# Binder contacts around a glycine-flanked isoleucine on a GntR-family regulator

An isoleucine held between two glycines gives this target site its most distinctive feature: a small greasy knob on a loop, with arginines and a lysine close by. The target is a FadR/GntR family transcriptional regulator from *Ruegeria haliotis*, possibly only one domain of it. Proteins of this family typically bind DNA through a winged helix-turn-helix domain. The binder is a nanobody. Every structure and every binding effect described here was computed; none was measured.

Target sequence: MPENFQSKEQLEDAANSLQVLPSGSTSRDVLDALSEMIEAEGLRIGDRLPPEVAIARQLGIGRAKVREALTSWQSMGIVVRNKKAGTRLAA

Starting binder sequence: QVQLQESGGGLVQPGGSLRLSCAASGSSVSSYVLGWYRQPPGKQREWVATIESGGTIYYADSVKGRFAISRDNAKNTVYLQMNDLKPEDTAVYYCNAQDDDDSSWGQGTQVTVSS

Backbone model:
């Protein structure tokens, strides 16, 4: 079984570990929640994260806040983003 | 700033149906992503269903095939039709309206599914 294969259903299931955030949560709060998801789901370098829309749904916040958080991690080399391949953990 | 008010909760037997409504005021919701969330007793609030401004719909696996979300932009209202209700659906149900930066929550409506 390939360890890096992740179906749409598996990505949605991983997003289910995200807890709803309070109103006014920051992009740092989003990153903390994503870190907890990564640890809880056992995600490794090369694994995909759930799509932005799924993350926003689970956290109960706007997509722009999620995008801001992921862009920050991309600039730090923590994720790589590709329009077709989505967001993957890089460090 | 949008304000949200849920209604339609109540006590229902397993297998029954309820329809929740969420009326918005203060702003038109036509451009908002609208959703329903629930908080079961002693648990964290969890996502149930979402309808995007363009009409795309998503459901949590636990409710897929039983619940239907819809929106009526002319009435500034979002609905949740709940069918084949189960005891595990017991929760306070919250309406949520999201723009790009933030979200607004209603006060919640209690749904209790019990024999």
């Amino acid at each position: 079984m390939p360890e890096n294969f992740q179906s749409k259903e598996q990505l949605e299931d991983a997003a289910n570990s995200l807890q709803v955030l309070p109103s006014g949560s920051t992009s740092r709060d989003v990153l903390d929640a994503l870190s907890e998801m990564i640890e809880a789901e056992g995600l490794r370098i090369g694994d995909r994260l759930p799509p932005e829309v799924a993350i926003a749904r689970q956290l109960g916040i706007g997509r722009a806040k999620v995008r801001e958080a992921l862009t920050s991690w991309q600039s730090m080399g923590i994720v790589v983003r590709n329009k077709k391949a989505g967001t993957r953990l890089a460090a | 700033q949008v304000q949200l008010q849920e209604s339609g909760g109540g006590l229902v037997q397993p297998g029954g149906s309820l329809r929740l409504s969420c009326a918005a005021s203060g702003s038109s919701v036509s451009s908002y992503v609208l959703g329903w969330y629930r908080q079961p007793p002693g648990k964290q609030r969890e996502w149930v269903a979402t309808i995007e401004s363009g009409g795309t719909i998503y459901y949590a696996d636990s409710v897929k095939g039983r619940f239907a979300i819809s929106r009526d932009n002319a009435k500034n209202t979002v609905y949740l039709q709940m069918n084949d209700l189960k005891p595990e659906d017991t929760a306070v149900y919250y309406c949520n309206a999201q723009d790009d930066d933030d979200s607004s929550w209603g006060q919640g409506t209690q749904v209790t599914v019990s024999s």

## The starting interface

Numbering is sequential along each chain, not an antibody scheme. The isoleucine is target I61, between G60 and G62. Target V53, R57, R63, A64, K65 and R67 lie on helices, while target Q19 and V20 belong to another loop.

In the starting model, binder framework residues Y37, R45 and W105 packed against target V20, and binder W47 packed on target R57. In CDR2, binder T50 and Y58 also lay against R57. In CDR3, binder Q98 covered I61, D100 met A64, and S103 hydrogen-bonded to the backbone of G60. This design was the first baseline.

## CDR2 and the acidic CDR3 loop

Trial 1 combined E52Q in CDR2 with D102Y in CDR3. The pair was expected to reduce affinity strongly, and the baseline was kept. Before the change, binder E52 only grazed target V53 and binder D102 only grazed target G62. With both substitutions the model no longer settled on a reliable binding position, so the new contacts cannot be read. The old ones were too slight to explain so large a loss, and the two changes cannot be separated.

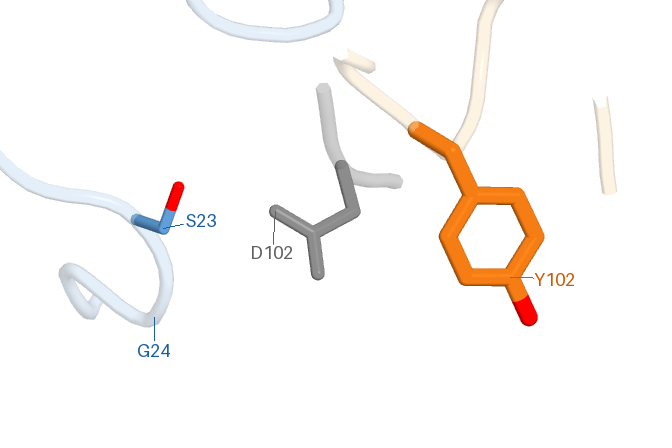
Close-up of D102Y with target residues S23 and G24; the old side chain is gray, the new one orange and the target's residues blue. In every panel, a dashed line is a polar contact in that particular model; the text counts only contacts that most of the models share.

Trial 2 made a single CDR2 substitution, Y58Q. The predicted effect was neutral, and the baseline stayed as it was. Binder Y58 had rested its ring against target R57; Q58 made only light contact with the same arginine. Glutamine is smaller and not aromatic, which probably accounts for the thinner contact. In this background, the tyrosine's packing appeared to be worth little.

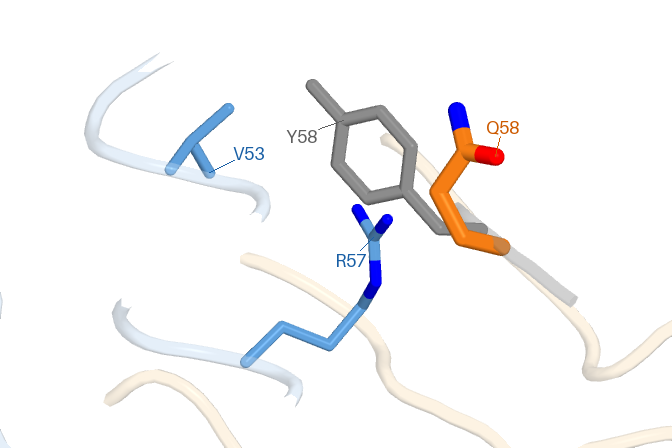
Close-up of Y58Q with target residues V53 and R57.

Trial 3 tested D100W in CDR3. The predicted effect was negative, so the substitution was not carried forward. Binder D100 had packed on target A64 and shared a backbone-to-backbone hydrogen bond with it. The tryptophan version gave no dependable placement. One plausible reason is size: a large aromatic ring replaced a compact, charged side chain where the loop ran close to the target helix.

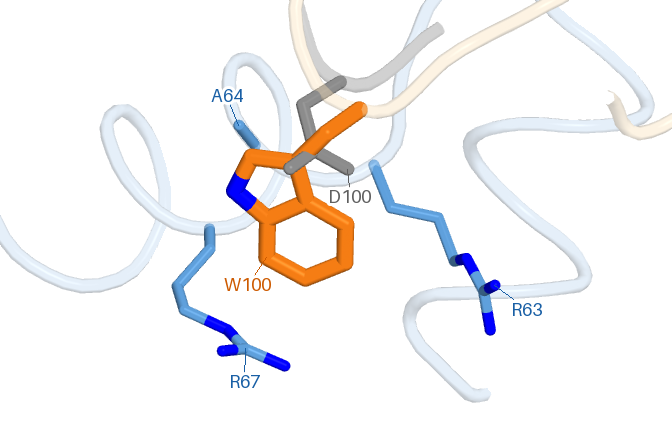
Close-up of D100W with target residues R63, A64 and R67.

Trial 4 tested S103W, also in CDR3. It was expected to reduce affinity strongly, and the baseline was retained. The side chain of binder S103 had hydrogen-bonded to the backbone of target G60, while its own backbone bonded to target S23. With W103 the modelled complex lost its defined arrangement. Tryptophan is much bulkier than serine, and probably did not fit in this close contact.

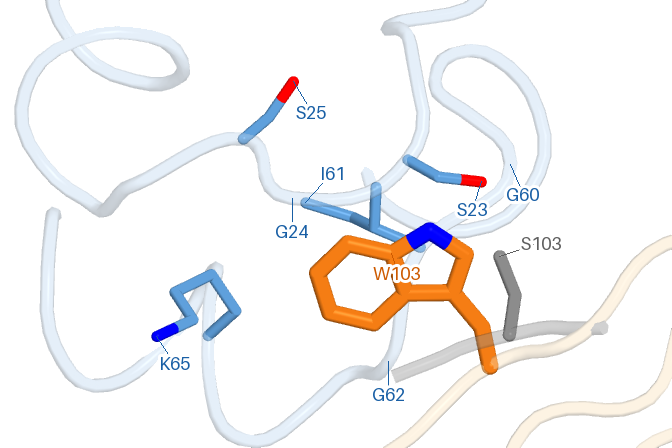
Close-up of S103W with target residues S23, G24, S25, G60, I61, G62 and K65.

## The isoleucine loop and the face of R57

Trial 5 joined T50Q in CDR2 to Q98I in CDR3. The pair was expected to enhance affinity, and both substitutions entered the baseline. Binder Q50 still packed on target R57, as T50 had. Binder I98 covered both G60 and I61, where Q98 had reached only I61, although D100 lost its packing on A64. A greasy side chain against I61 is a likely contributor, but T50Q was not tested alone and may share the credit.

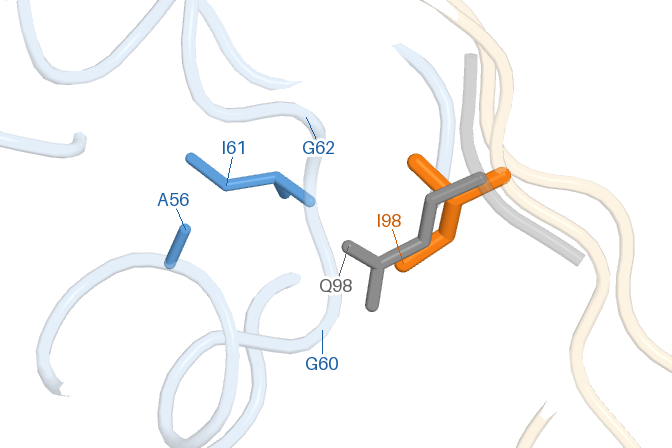
Close-up of Q98I with target residues A56, G60, I61 and G62.

Trial 6 paired Y58D with I98E. The predicted effect was strongly negative, and neither substitution was kept. In the baseline, binder Y58 packed on target R57 and binder I98 on G60 and I61. Neither new residue could be placed with any confidence. Glutamate at 98 would set a charge against the greasy I61, a probable cost, though the pair leaves the share of Y58D unresolved.

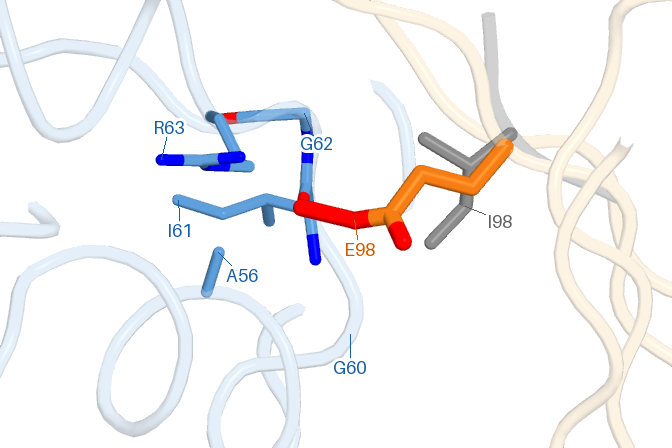
Close-up of I98E with target residues A56, G60, I61, G62 and R63.

Trial 7 paired Y58E with D99R. No real change in affinity was expected, and the baseline was unchanged. Binder E58 kept only a faint contact with target R57, in place of the tyrosine's packing. Binder D99 had grazed target G62, whereas R99 held no lasting contact. Elsewhere, the side chain of binder D101 gained a hydrogen bond to the backbone of target K65. That gain may have offset the thinner contact at R57.

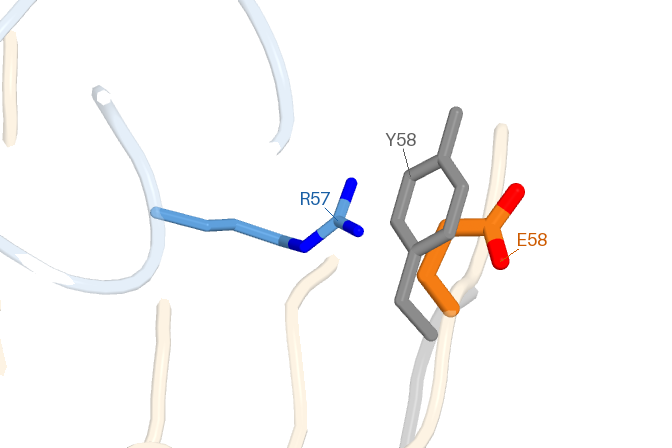
Close-up of Y58E with target residue R57.

Trial 8 combined N96A with I98Y, both in CDR3. Affinity was expected to fall strongly, so the baseline stood. Binder N96 had lightly touched target G60, and A96 lost that touch. Binder Y98 still packed on G60 and I61, just as I98 had. The listed contacts therefore do not explain the size of the loss, and the pair does not show which substitution caused it.

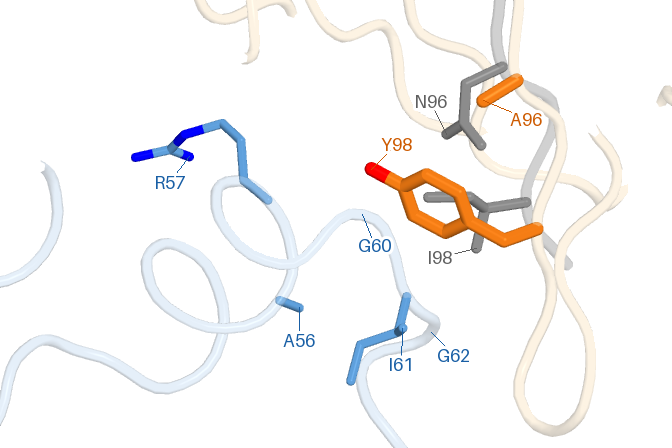
Close-up of I98Y and N96A with target residues A56, R57, G60, I61 and G62.

Trial 9 combined N96S with S103L. This pair too was expected to reduce affinity strongly, and it was not adopted. In the baseline, binder N96 lay lightly against target G60, and binder S103 lightly against S23 and G60. The new model offered no trustworthy position for either residue. Leucine cannot hydrogen-bond through its side chain and is larger than serine, which may have hurt at 103. The effect of N96S remains unknown.

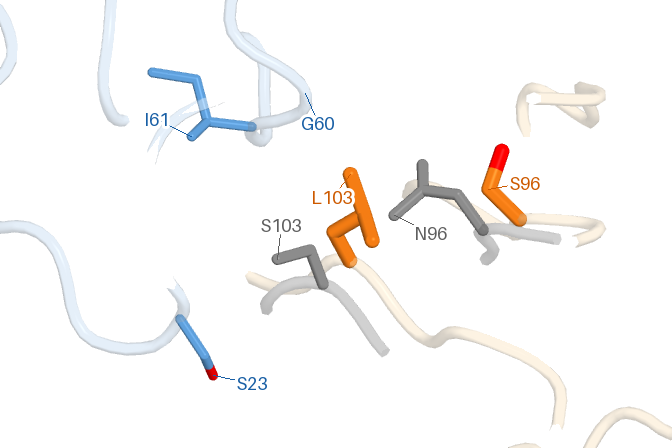
Close-up of S103L and N96S with target residues S23, G60 and I61.

## The basic helix beyond the loop

Trial 10 placed an acid in CDR1 with V33D. The predicted effect was neutral, and the baseline did not change. Binder V33 had no lasting partner on the target, while D33 formed a salt bridge with target R63, as opposite charges allow. Binder D100 also gained a salt bridge with R67 and a backbone-to-backbone hydrogen bond with R63, and S103 packed on I61. Binder Q44, however, lost its packing on Q19. Why the added contacts brought no predicted gain is not clear from the model.

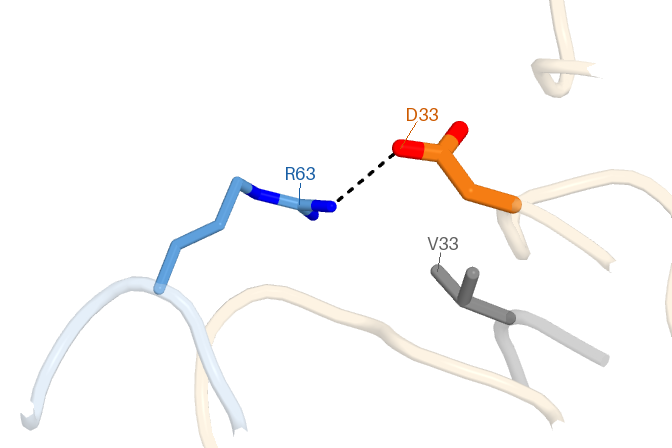
Close-up of V33D with target residue R63.

Trial 11 returned to CDR3 with D100S. Affinity was expected to stay about the same, and D100 was kept. Binder D100 had brushed target G62, R63 and A64, and S100 brushed the same three residues. The unchanged light contacts fit the neutral result. They also suggest that the acid's charge was doing little in this baseline.

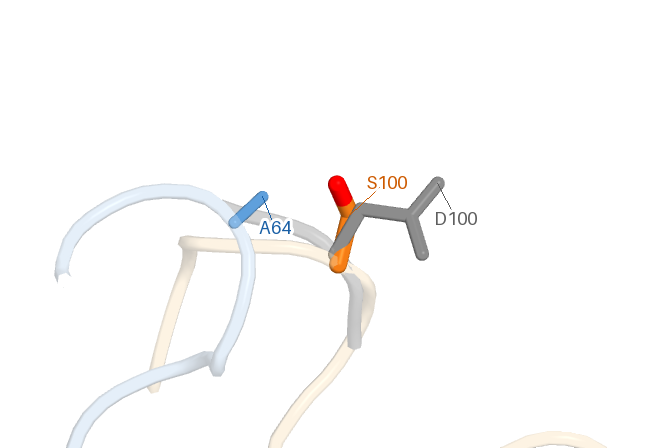
Close-up of D100S with target residue A64.

Trial 12 tested I98H by itself. It was expected to reduce affinity, and the isoleucine stayed. Binder I98 had packed on target G60 and I61; H98 packed on I61 and G62 instead. Histidine is more polar than isoleucine, so it probably suits the greasy I61 less well. The change also removed a close approach of like charges between binder D61 and target D13, but this did not rescue the design.

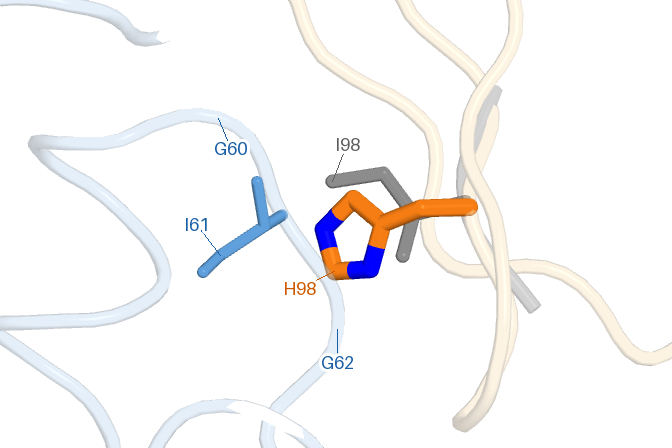
Close-up of I98H with target residues G60, I61 and G62.

Trial 13 joined Y58F in CDR2 to N96K in CDR3. The predicted effect was strongly negative, and both substitutions were dropped. Binder Y58 had packed on target R57, and N96 had touched G60 lightly. Neither replacement could be located reliably in the new model. Lysine is longer than asparagine and positively charged, which may be awkward beside a loop close to several basic residues, but this trial alone cannot assign the blame.

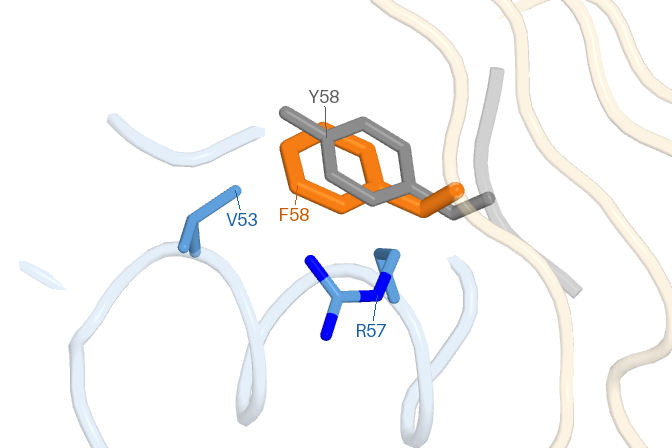
Close-up of Y58F with target residues V53 and R57.

Trial 14 joined Y58F to I98T. The predicted effect was neutral, and the baseline was left alone. Binder F58 packed on target R57 much as the tyrosine had, so Y58F can evidently be tolerated in at least this pairing. Binder T98 kept its packing on I61 but gave up G60. Threonine, small and partly greasy, may preserve enough of the isoleucine's contact.

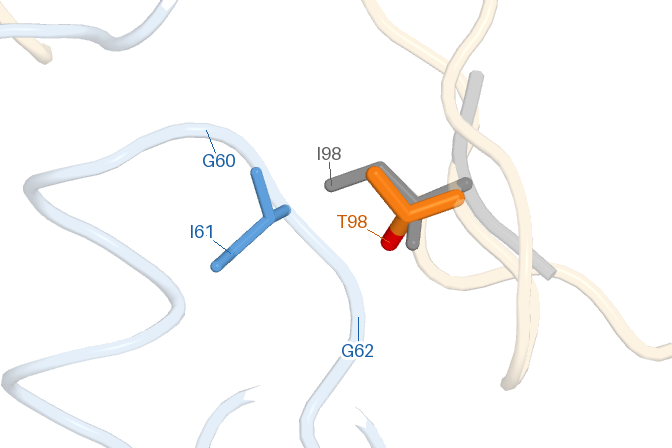
Close-up of I98T with target residues G60, I61 and G62.

Trial 15 combined V33D with D102H. The pair was expected to enhance affinity, and both substitutions joined the baseline. Binder D33 again formed a salt bridge with target R63. The backbones of binder I98 and D99 gained hydrogen bonds to R63, and the side chain of Q44 gained one to Q19. Binder H102 merely brushed G62. V33D alone had been neutral in the same background, so the gain seems to depend on adding D102H, although H102's own contact does not show how.

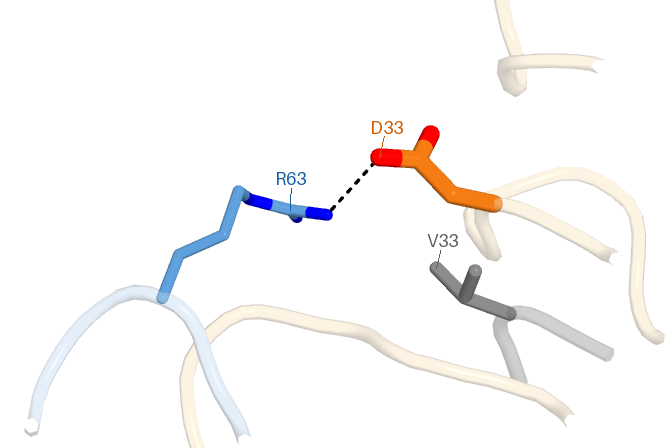
Close-up of V33D with target residue R63.

## Fine fit at CDR3 and the edge of CDR2

Trial 16 tested S103N alone. It was expected to reduce affinity strongly, and the serine was retained. Binder N103 kept both the side-chain hydrogen bond to the backbone of target G60 and the packing on I61. What disappeared were the backbone hydrogen bonds from binder I98 and D99 to R63. The larger asparagine may have shifted the loop enough to break them.

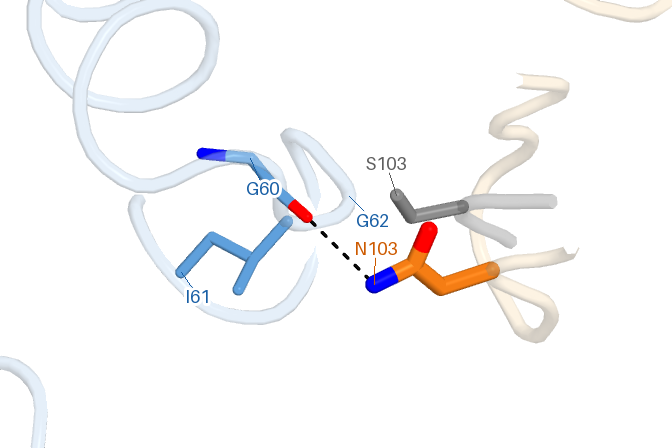
Close-up of S103N with target residues G60, I61 and G62.

Trial 17 tried Y58Q again, now in the newer baseline. This time it was expected to enhance affinity, and Q58 was carried forward. The tyrosine's packing on target R57 gave way to light contacts with E12 and R57, while binder E52 began to pack on V53. The same substitution had been neutral in the starting design, so its value appears to depend on its surroundings. The contacts offer only a partial explanation.

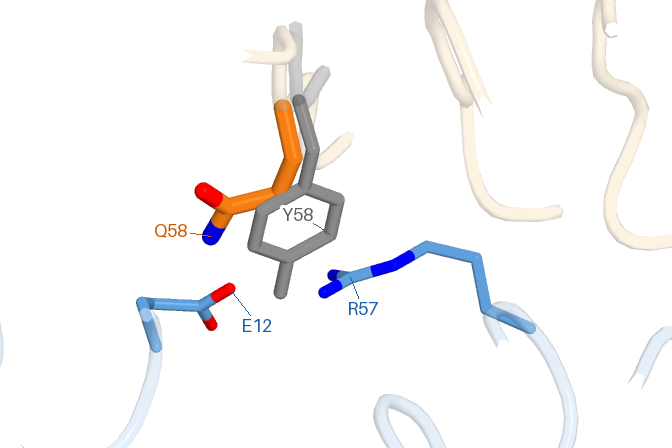
Close-up of Y58Q with target residues E12 and R57.

Trial 18 combined I98Y with D99R. A strong loss of affinity was expected, and the baseline held. Binder I98 had packed on target G60 and I61, and the backbones of both I98 and D99 had bonded to R63. The altered loop had no well-defined position in the model. Tyrosine's bulk may be poorly suited to position 98, while R99 would bring a positive charge towards R63; the trial does not separate the two.

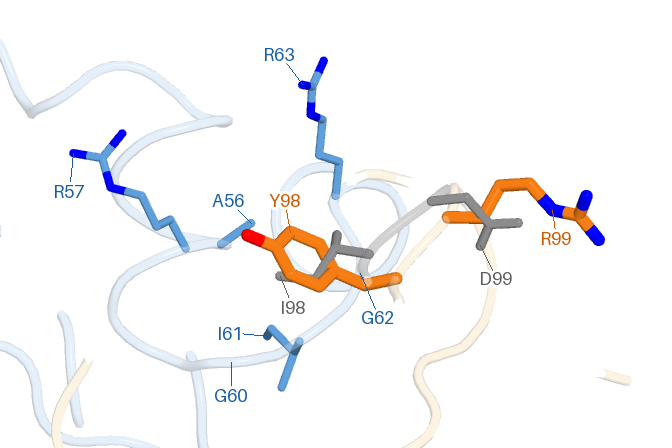
Close-up of I98Y and D99R with target residues A56, R57, G60, I61, G62 and R63.

Trial 19 combined D33I with E52R. The predicted effect was strongly negative, and neither substitution was accepted. Binder I33 lost the salt bridge with target R63, and R52 left V53 and placed a second positive charge near R63. The hydrogen bonds and salt bridge from binder I98, D99 and D100 to R63 also vanished. New contacts from Y37, Q44 and Q58 did not compensate. Removing an acid and adding a base beside an arginine probably hurt, but the shares are unknown.

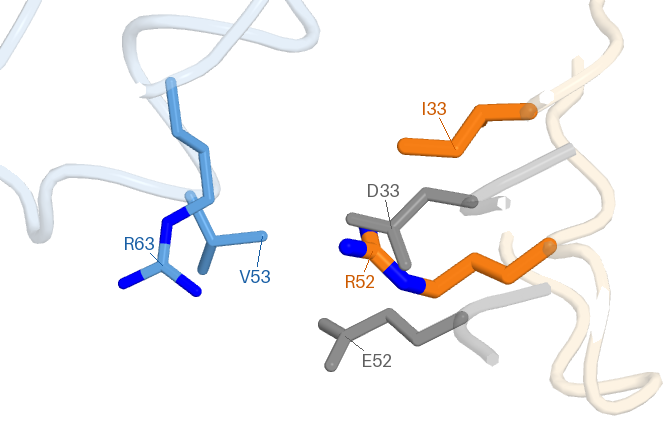
Close-up of E52R and D33I with target residues V53 and R63.

## The final interface

The best design was the one reached in trial 17. It carries V33D + T50Q + Y58Q + Q98I + D102H and is expected to bind far more strongly than the starting design, with a confidently modelled interface.

Final binder sequence: QVQLQESGGGLVQPGGSLRLSCAASGSSVSSYDLGWYRQPPGKQREWVAQIESGGTIQYADSVKGRFAISRDNAKNTVYLQMNDLKPEDTAVYYCNAIDDDHSSWGQGTQVTVSS

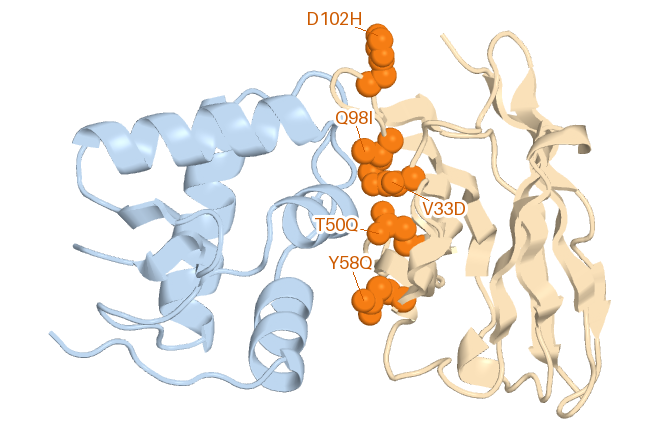
The whole final complex, with the target pale blue, the binder pale orange and the side chains that differ from the start shown as orange spheres.

## What this target wants from a binder

The predictions favor a compact, greasy side chain at binder position 98, over target G60 and I61. Isoleucine served best. Threonine was tolerated alongside Y58F, histidine alone was worse, and glutamate and tyrosine appeared only in pairs that failed.

Position 103 favors a small serine that can hydrogen-bond to the backbone of G60. Tryptophan and asparagine each failed alone, so keeping that bond is not sufficient. N96 is best left in place, though all its replacements were tested in pairs.

Near target R63 and R67, the predictions favor acids. D33 can form a salt bridge with R63, but its benefit appeared only together with H102. At position 100, aspartate or serine was acceptable and tryptophan was not. Added positive charge near R63 is best avoided, although R99 was tolerated in one earlier pair.

Across target R57, Q50 and framework W47 supply packing, while position 58 is permissive and favors glutamine in the later background. E52 is worth keeping beside V53, with the caution that both of its replacements were tested in pairs. The framework contacts with target V20 were never altered, so they are a sensible foundation but not a tested one.